# Side-chain substitutions in a minibinder against a Xylariales methyltransferase

The binder covered a largely loop-built surface of a methyltransferase from Xylariales, where exposed aromatic and aliphatic side chains lay among charged ones, with strands and short helical segments alongside. The starting design was a mostly helical minibinder of 77 residues.

Target sequence: MAAAAVASTTGLMGMWNGTKDGATDGFIDWASGSTNVHDPLEVKIEVEDIRTLEPQPDYEHNGYGIVKHKSSLTPEQFLAGNDPEGKKYIEDVYFKEVAELVKQVTGSDIVVPYVFRIRQNSMKAGEFAANKLSHAALPVAHVDRDAVTGEDGVREILSDQADELIKQGKRYAQVNIWRTIDQPIQKWPLCFINHSGVQGWSYDTHLARVYPSNDPRIAIRGEKKHDSVVKYDPGYKYHYVSRLDLDEALVFSSFDSDVTKVSPHGAFWDDASPLDAPTRRSIEVRCWVFFD

Starting binder sequence: DFDFDFDFEDPEDYIDFFKELFDNWLELVKKNPSKSFLWTLGLMLMIFQNQWEEVDFFGEIEELLDEFEDKLDEILR

Modelled complex:
């Protein structure tokens, strides 16, 4: 029975719009801001509320979903994560909670949380511009890694174990756990892009690579990593979770060696967001996962 | 290929680099607050966060990023 209609909202998301010079890859000089990358394509999106979908998307089938989960950490303990002692507490306590949740959701015994990010101020400029839209610094749709940066990334963290499991042909993913710190999410919710309706979607066909420039100061850092920006396809569907609450978390694969399971994503400005709603405060943990 | 180990034991070196980078980005926005450059800045921020995700051992980079975003908001008001 479809007792209620699918609820949705609208917003804008930036996507790849090619290069000014016809090159396949994008390059950005961080020192000057010079780039061959075109302004992003502004995509008007209709974003369906996962809560109202039947069947509801879930991690196993879609590579993203909502899970019921309440952390033992208080908002104050999360927000202390920007301090060295608070960071250690998150790594010692919250990473264990995340590892257990990811094991339950994925069925994998190999789950390695390796980094977290706390966001509480990073969207202020976008919030100011959202009413006007003419000056928006809109987030672009992306995956966190493609096949190259995924393999490099898992080897950076799991070293020889990754080498061995990859040689065995094991599927692996970067799985993110994302939750609100203190208030239901009303601003800048995450949008997941469902690409199951896009024939032949792959990292090579629907992503563009953007490299930092060869600034000598950046070149000293070591191996350059590119980032992956999503190319538009009319076959995409867009999903989000309305008012994600403190007893919930989002689970999604920001990279998967099986491309049918990766979840391209990005924050978007929800046109229905009240301007006086609290600034979004969130924590994201990234985990490497090997599947049997 | 310029691959070599980043020195994570000396936070002063990369904190100074990131301060200079962020200050430079703020100056670029002041010179060109166009919609086009703001979208380029969004890409630069995304790339920065992915390139340096393992570097913030002491929370100082997150504090620098928070300051940058506060200053950016002041410029764009």
């Amino acid at each position: 029975m479809a007792a209620a209609a699918v609820a949705s909202t609208t917003g804008l998301m930036g996507m790849w719009n090619g290069t000014k010079d016809g090159a396949t890859d994008g390059f950005i000089d961080w020192a000057s801001g010079s780039t061959n990358v075109h302004d992003p394509l502004e995509v008007k999106i209709e974003v369906e509320d996962i809560r109202t979908l039947e069947p509801q998307p879930d991690y196993e089938h879609n590579g993203y979903g909502i899970v019921k989960h309440k952390s033992s950490l208080t908002p104050e303990q999360f927000l202390a994560g920007n301090d060295p002692e608070g960071k250690k507490y998150i790594e010692d306590v919250y990473f264990k909670e995340v590892a257990e949740l990811v094991k339950q959701v994925t069925g994998s015994d190999i789950v390695v949380p390796y980094v977290f990010r706390i966001r509480q101020n990073s969207m202020k400029a976008g919030e100011f511009a959202a009413n006007k839209l003419s000056h928006a610094a809109l987030p672009v749709a992306h995956v966190d890694r493609d096949a190259v940066t995924g393999e490099d990334g898992v080897r950076e963290i799991l070293s020889d174990q990754a080498d061995e499991l990859i040689k065995q042909g094991k599927r692996y993913a970067q799985v993110n756990i994302w939750r609100t710190i203190d208030q239901p999410i009303q601003k800048w919710p995450l949008c997941f892009i469902n690409h199951s309706g896009v024939q032949g979607w792959s990292y090579d066909t629907h992503l563009a690579r953007v490299y930092p420039s060869n600034d000598p100061r950046i070149a000293i850092r070591g191996e350059k990593k590119h980032d992956s920006v999503v190319k538009y396809d009319p076959g995409y569907k867009y999903h989000y979770v309305s008012r994600l609450d403190l007893d919930e978390a989002l689970v999604f694969s920001s990279f998967d060696s099986d491309v049918t399971k990766v979840s391209p994503h990005g924050a978007f400005w929800d046109d229905a967001s009240p301007l006086d709603a609290p600034t979004r405060r969130s924590i994201e943990v990234r985990c490497w996962v090997f599947f049997d | 290929d310029f691959d070599f180990d980043f020195d994570f034991e000396d936070p002063e070196d990369y904190i100074d680099f990131f301060k200079e980078l962020f200050d430079n980005w703020l100056e670029l926005v002041k010179k060109n607050p166009s919609k086009s450059f703001l979208w380029t800045l969004g890409l630069m921020l995304m790339i920065f966060q992915n390139q340096w995700e393992e570097v913030d051992f002491f929370g100082e980079i997150e504090e620098l990023l928070d300051e940058f975003e506060d200053k950016l908001d002041e410029i764009l008001r």

All structures and effects described here came from computation, not experiment. Each trial was applied to the best design so far, called the working design, and compared with it. Substitutions always refer to the binder.

## Trial 1: F57->I and D70->E

Given F57->I and D70->E, the binder was predicted to bind the target less well. Position 57, in helix 3, had no persistent contact with either side chain. In helix 4, D70 had formed a salt bridge with target K124, which the longer glutamate did not keep. The binder also moved, losing hydrogen bonds from N24 and W25 to the backbone of target A31 and W30. Neither substitution could be blamed alone, and both were dropped.

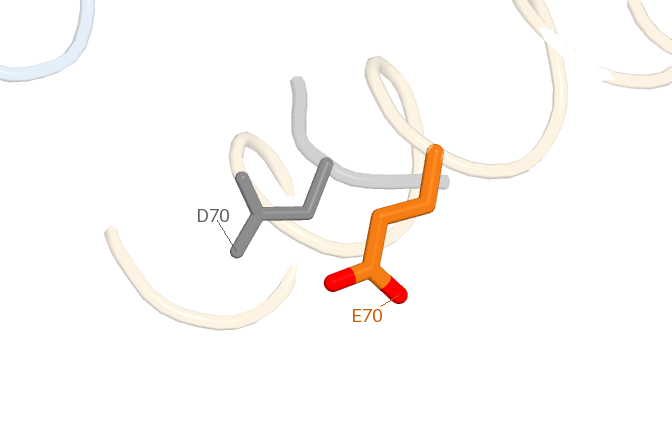
D70->E, with the old binder laid onto the new pose and no target residue near enough to draw; close-ups show the old side chain gray, the new one orange and target residues blue. These views use one predicted model apiece and draw its polar contacts as dashes; the text counts only contacts that most of the models share.

## Trial 2: S36->L

With S36->L, the modelled binder engaged the target less readily. S36, in helix 2, had hydrogen-bonded to target D39, whereas leucine merely rested against it. Placing a nonpolar group beside a carboxylate probably cost more than new contacts elsewhere returned. Serine was retained.

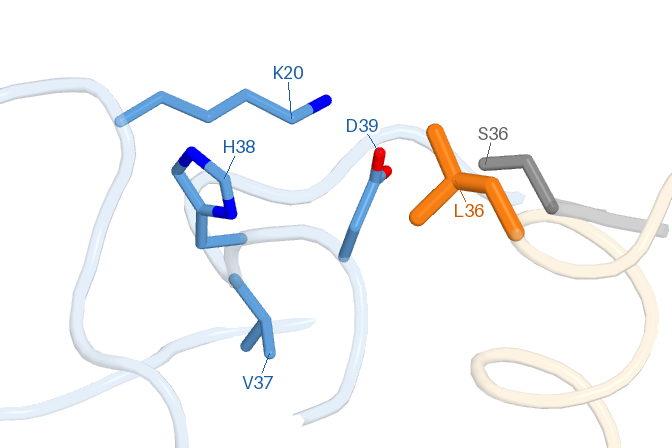
S36->L with target K20, V37, H38 and D39.

## Trial 3: Q51->K

Predicted affinity for Q51->K fell far below that of the working design. Q51, at the end of helix 2, had lain against target W30 and K225 and hydrogen-bonded to the K225 backbone. The variant could not be placed reliably, so its contacts were unknown. A positive charge beside target K225 may have been unfavorable, and glutamine stayed.

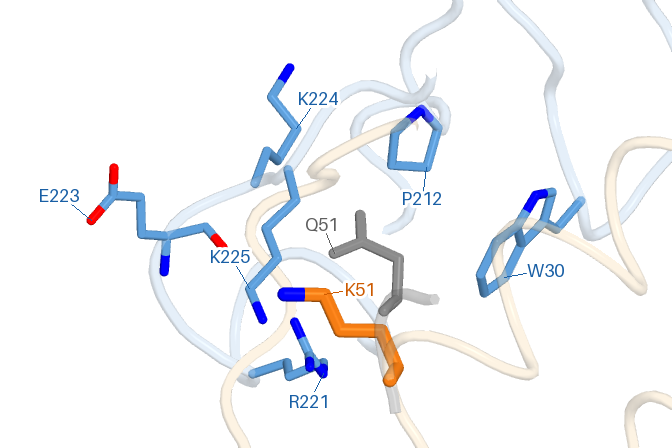
Q51->K, laid onto the earlier design's pose, with target W30, P212, R221 and K225.

## Trial 4: E62->L

The E62->L variant was expected to be less able to bind. E62, in helix 4, had only grazed target N82, R117 and I118, and leucine only grazed target Q120 as the binder repositioned. Such faint contacts did not explain the decline, although removing an acid near an arginine may have contributed. The substitution was discarded.

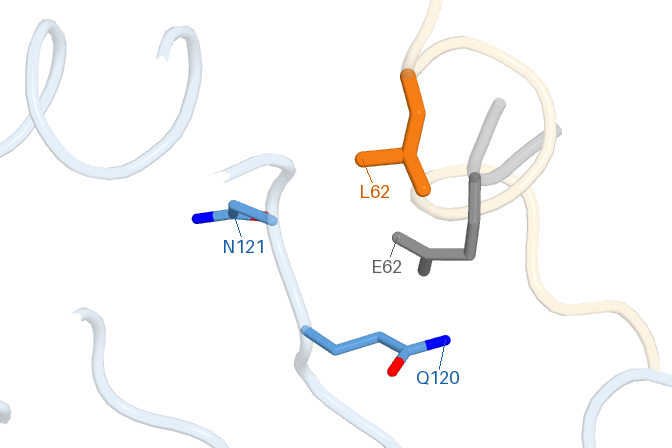
E62->L, with the old binder laid onto the new pose, beside target Q120 and N121.

## Trial 5: D56->F

Checked in silico, D56->F looked like an improvement. D56, in helix 3, had scarcely reached target K87, while phenylalanine settled against target R117. Aromatic rings pair well with the flat, charged end of arginine, which plausibly explained the gain. Binder Q49 also acquired a hydrogen bond to R117, and binder E54 no longer sat close to the like-charged target E156. The variant became the working design.

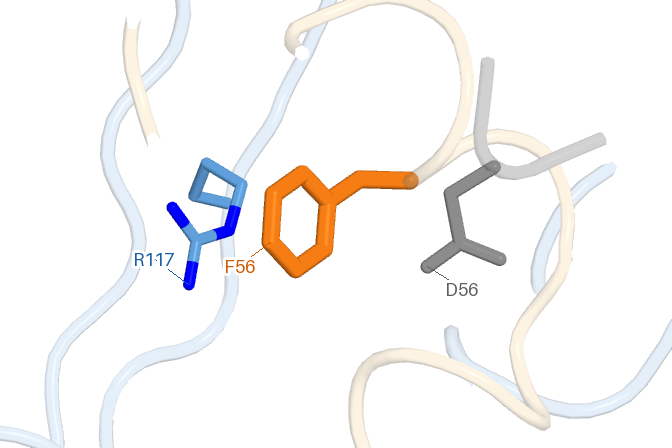
D56->F with target R117.

## Trial 6: D70->E

Given D70->E alone, the binder was predicted to bind about as before. In the current working design, D70 made only glancing contact with target N121 and K124. Glutamate reached far enough to hydrogen-bond to N121, but such a bond may offer little over bonding to water. Aspartate was kept.

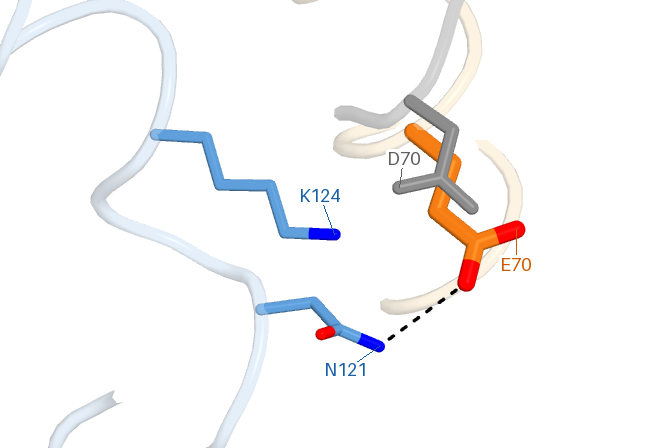
D70->E with target N121 and K124.

## Trial 7: F4->M and Q51->Y

With F4->M and Q51->Y, the modelled binder engaged the target far less readily. In the N-terminal loop, F4 had contacted target W30 and I220, while methionine met target R217 instead. Tyrosine at 51 still touched target K225 but lost glutamine's hydrogen bond to that backbone and its contact with target P212. Binder W52 also left target W30, and binder E53 left target Y114.

The pair was rejected. Although the effects were not separable, this result and trial 3 together suggested that the site suited glutamine's compact, neutral amide.

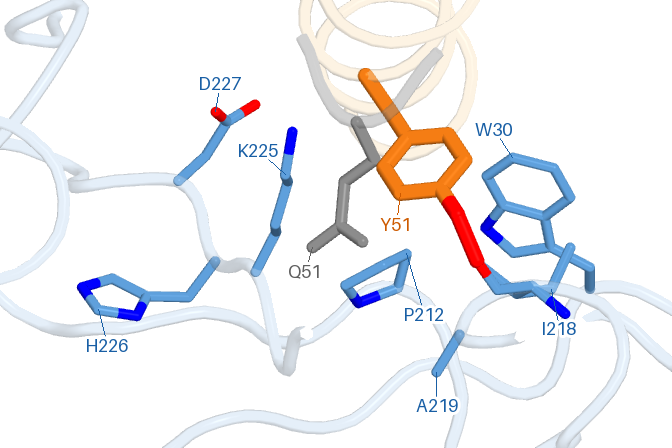
Q51->Y with target W30, P212, K225 and D227.

## Trial 8: D66->A and D73->H

Predicted affinity declined with D66->A and D73->H, both in helix 4. D66 had been at the margin of target Q120, and alanine contacted target F128. D73 had touched target K124 and hydrogen-bonded to the A125 backbone, whereas histidine leaned on and hydrogen-bonded to target W269. The binder moved, and its F2, F4 and N24 lost contacts with target W30 or A31, which may have outweighed the gains. Neither change was kept.

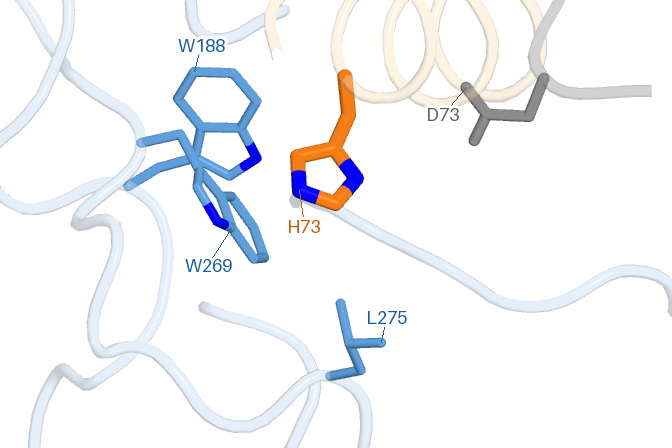
D73->H, with the old binder laid onto the new pose, beside target W188, W269 and L275.

## Trial 9: N24->I and N50->G

The variant carrying N24->I and N50->G was expected to be much less able to bind, and no dependable pose emerged. N24, in helix 1, had hydrogen-bonded to the backbone of target A31, and N50, in helix 2, to target D227 and R286. Neither replacement has a side chain capable of such bonds, and glycine can also destabilize a helix. Which loss mattered more was unresolved, and both asparagines stayed.

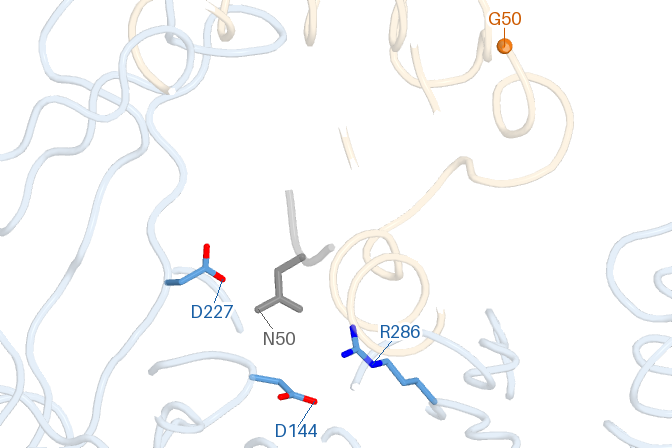
N50->G, laid onto the earlier design's pose, with target D144, D227 and R286.

## Trial 10: F2->V and F56->Q

In silico, F2->V with F56->Q looked like a step down. F2, in the N-terminal loop, had rested on target A31, a contact valine did not sustain. Glutamine at 56 stayed against target R117 and added a hydrogen bond, but binder Q49 lost its own bond to that arginine. The result was consistent with a preference for a ring at 56, though the change at position 2 could also have accounted for it. Both phenylalanines were retained.

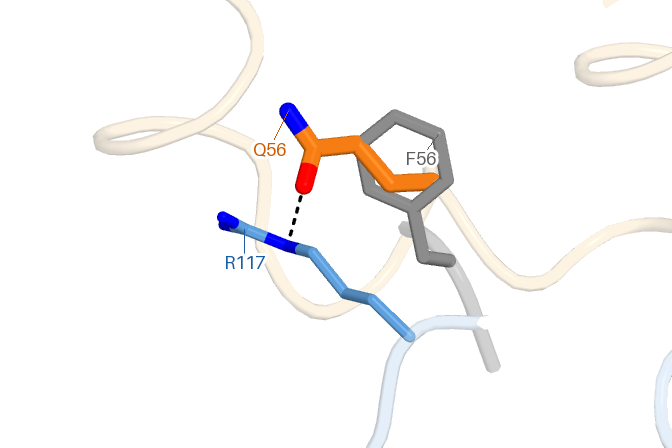
F56->Q with target R117.

## Trial 11: F8->L and W39->N

Given F8->L and W39->N, the binder was predicted to bind better. Loop residue F8 had lacked a lasting contact, while leucine reached target R221. In helix 2, W39 had spread across target G14, D39, P40 and V140 and hydrogen-bonded to the H38 backbone. Asparagine kept the P40 contact and hydrogen-bonded to target D39 and the L138 backbone. A small amide may have matched these polar groups better than a bulky indole, but neither substitution was tested alone. Both entered the working design.

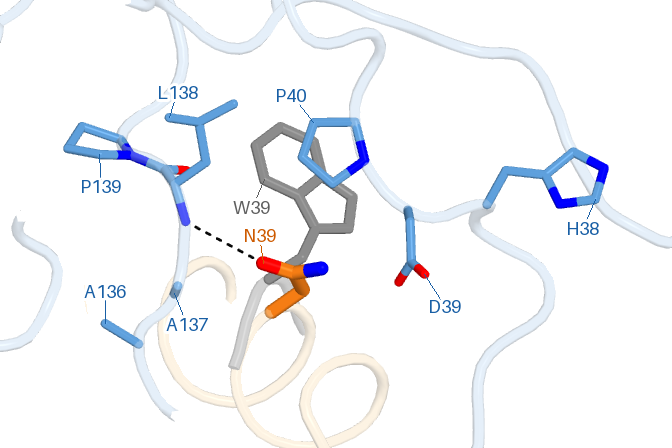
W39->N with target H38, D39, P40 and L138.

## Trial 12: E53->Y

With E53->Y, the modelled binder engaged the target less readily. E53, in helix 3, had formed salt bridges with target R145 and R286 and a hydrogen bond to target Y114. Tyrosine lay against target V115, F116, R117 and R286 but could not supply the charge. Binder E54 took up a salt bridge with R145, apparently without making up the loss. Glutamate remained.

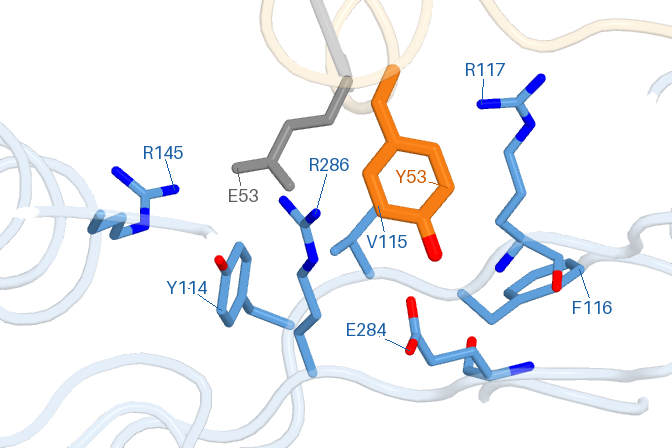
E53->Y with target Y114, V115, F116, R117, R145 and R286.

## Trial 13: F17->Y and L43->A

Predicted affinity with F17->Y and L43->A stayed about level with the working design. In helix 1, position 17 exchanged contact with target P216 for target W30. In helix 2, L43 had rested against target I28, which alanine hardly reached. New contacts, including binder F18 with target W30, may have offset the smaller side chain. The pair was not adopted.

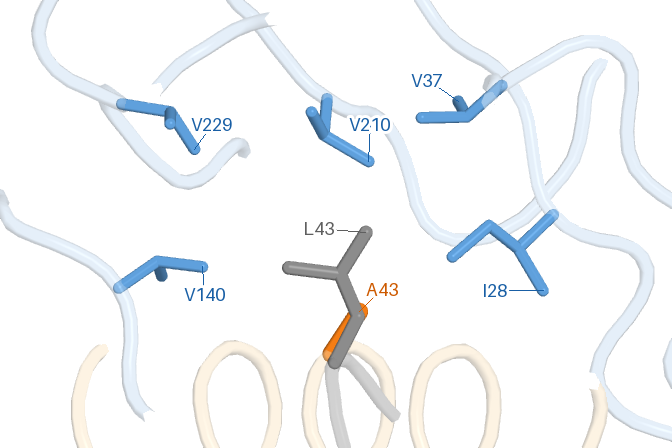
L43->A with target I28, V37, V140, V210 and V229.

## Trial 14: F6->L and P33->S

The F6->L and P33->S variant was expected to bind about equally well. F6, in the N-terminal loop, had covered target P216 and I220, while leucine only brushed I220. Position 33, in the loop before helix 2, remained at the fringe of target H135. Both positions appeared peripheral, and the working design was unchanged.

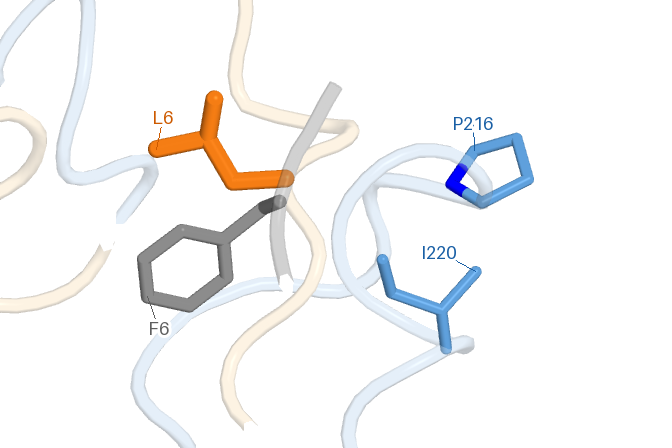
F6->L with target P216 and I220.

## Trial 15: W52->R and L76->F

Evaluated in silico, W52->R with L76->F appeared to weaken binding. W52, between helices 2 and 3, had contacted target W30, D215, P216 and R217 and hydrogen-bonded to D215. Arginine held none of these contacts. In helix 4, position 76 moved from target H135 to F128 and L133. Loss of the broad indole surface was the likelier cause, though it was not isolated, and both substitutions were dropped.

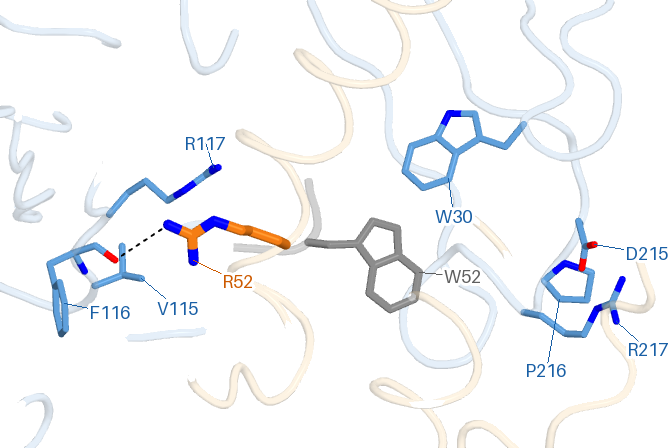
W52->R with target W30, D215, P216 and R217.

## Trial 16: F57->Y

Given F57->Y, the binder was predicted to bind much as before. F57 now lay against target K87 and V115, and tyrosine kept only the K87 contact. Its hydroxyl made no hydrogen bond to the target and seemed to add nothing. Phenylalanine was kept.

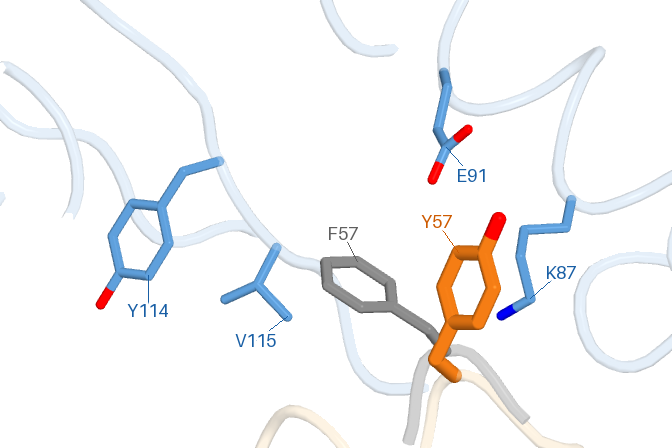
F57->Y with target K87, E91, Y114 and V115.

## Trial 17: I47->Q and E69->Y

With I47->Q and E69->Y, the modelled binder engaged the target more readily. I47, in helix 2, had sat against target V210, P212 and D227. Glutamine preserved the P212 and D227 contacts and added hydrogen bonds to target W30 and the V210 backbone, suggesting that this partly nonpolar site had polar groups to satisfy. In helix 4, tyrosine gave up the hydrogen bond from E69 to the target S122 backbone but lay across both N121 and S122. The credit could not be divided, and both were carried forward.

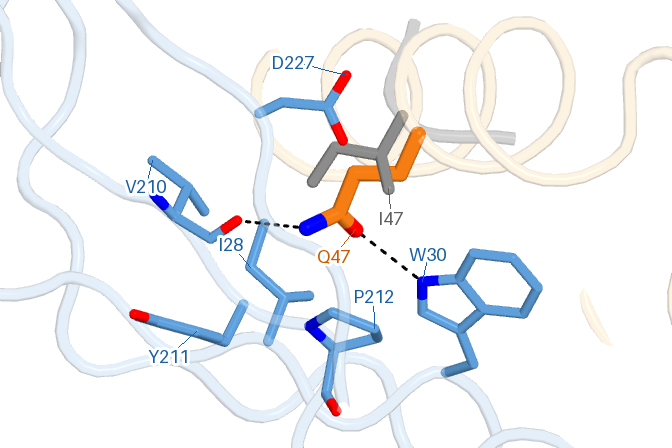
I47->Q with target I28, W30, V210, P212 and D227.

## The final design

The best design overall combined F8->L, W39->N, I47->Q, D56->F and E69->Y. It was predicted to bind far better than the start, with a confidently modelled interface.

Final binder sequence: DFDFDFDLEDPEDYIDFFKELFDNWLELVKKNPSKSFLNTLGLMLMQFQNQWEEVFFFGEIEELLDEFYDKLDEILR

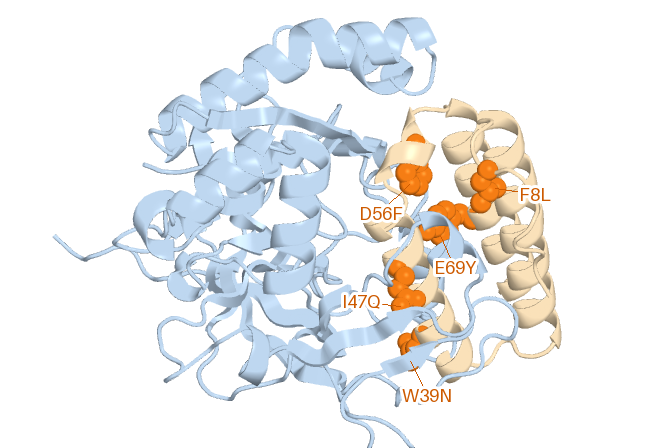
The final complex, with the target pale blue, the binder pale orange and side chains that differ from the start as orange spheres.

## What the predictions favored on this target

The modelled interface centered on target W30, surrounded by binder L21, W25, M44, Q47, F48 and W52. The predictions favored large nonpolar side chains here, together with neutral amides where the target offered hydrogen bonds. Binder Q51 bonded to the target K225 backbone, N50 to target D227 and R286, and N24 to the target A31 backbone. Amides at 39 and 47 were also favored, each as part of a pair of substitutions.

The target's arginines called for different partners: an acid at binder position 53 for R145 and R286, and an aromatic ring at 56 against R117. Target D39 was better served by serine than leucine at binder position 36. Binder positions 6, 17, 33, 43, 57 and 70 tolerated at least some changes with little net effect.

The predictions argued most strongly against lysine at binder position 51 and against the paired changes that removed Q51 or N24 and N50. They also disfavored leucine at 62, the pair that removed W52, and trading salt bridges or hydrogen bonds for bulk alone at 53 and 36.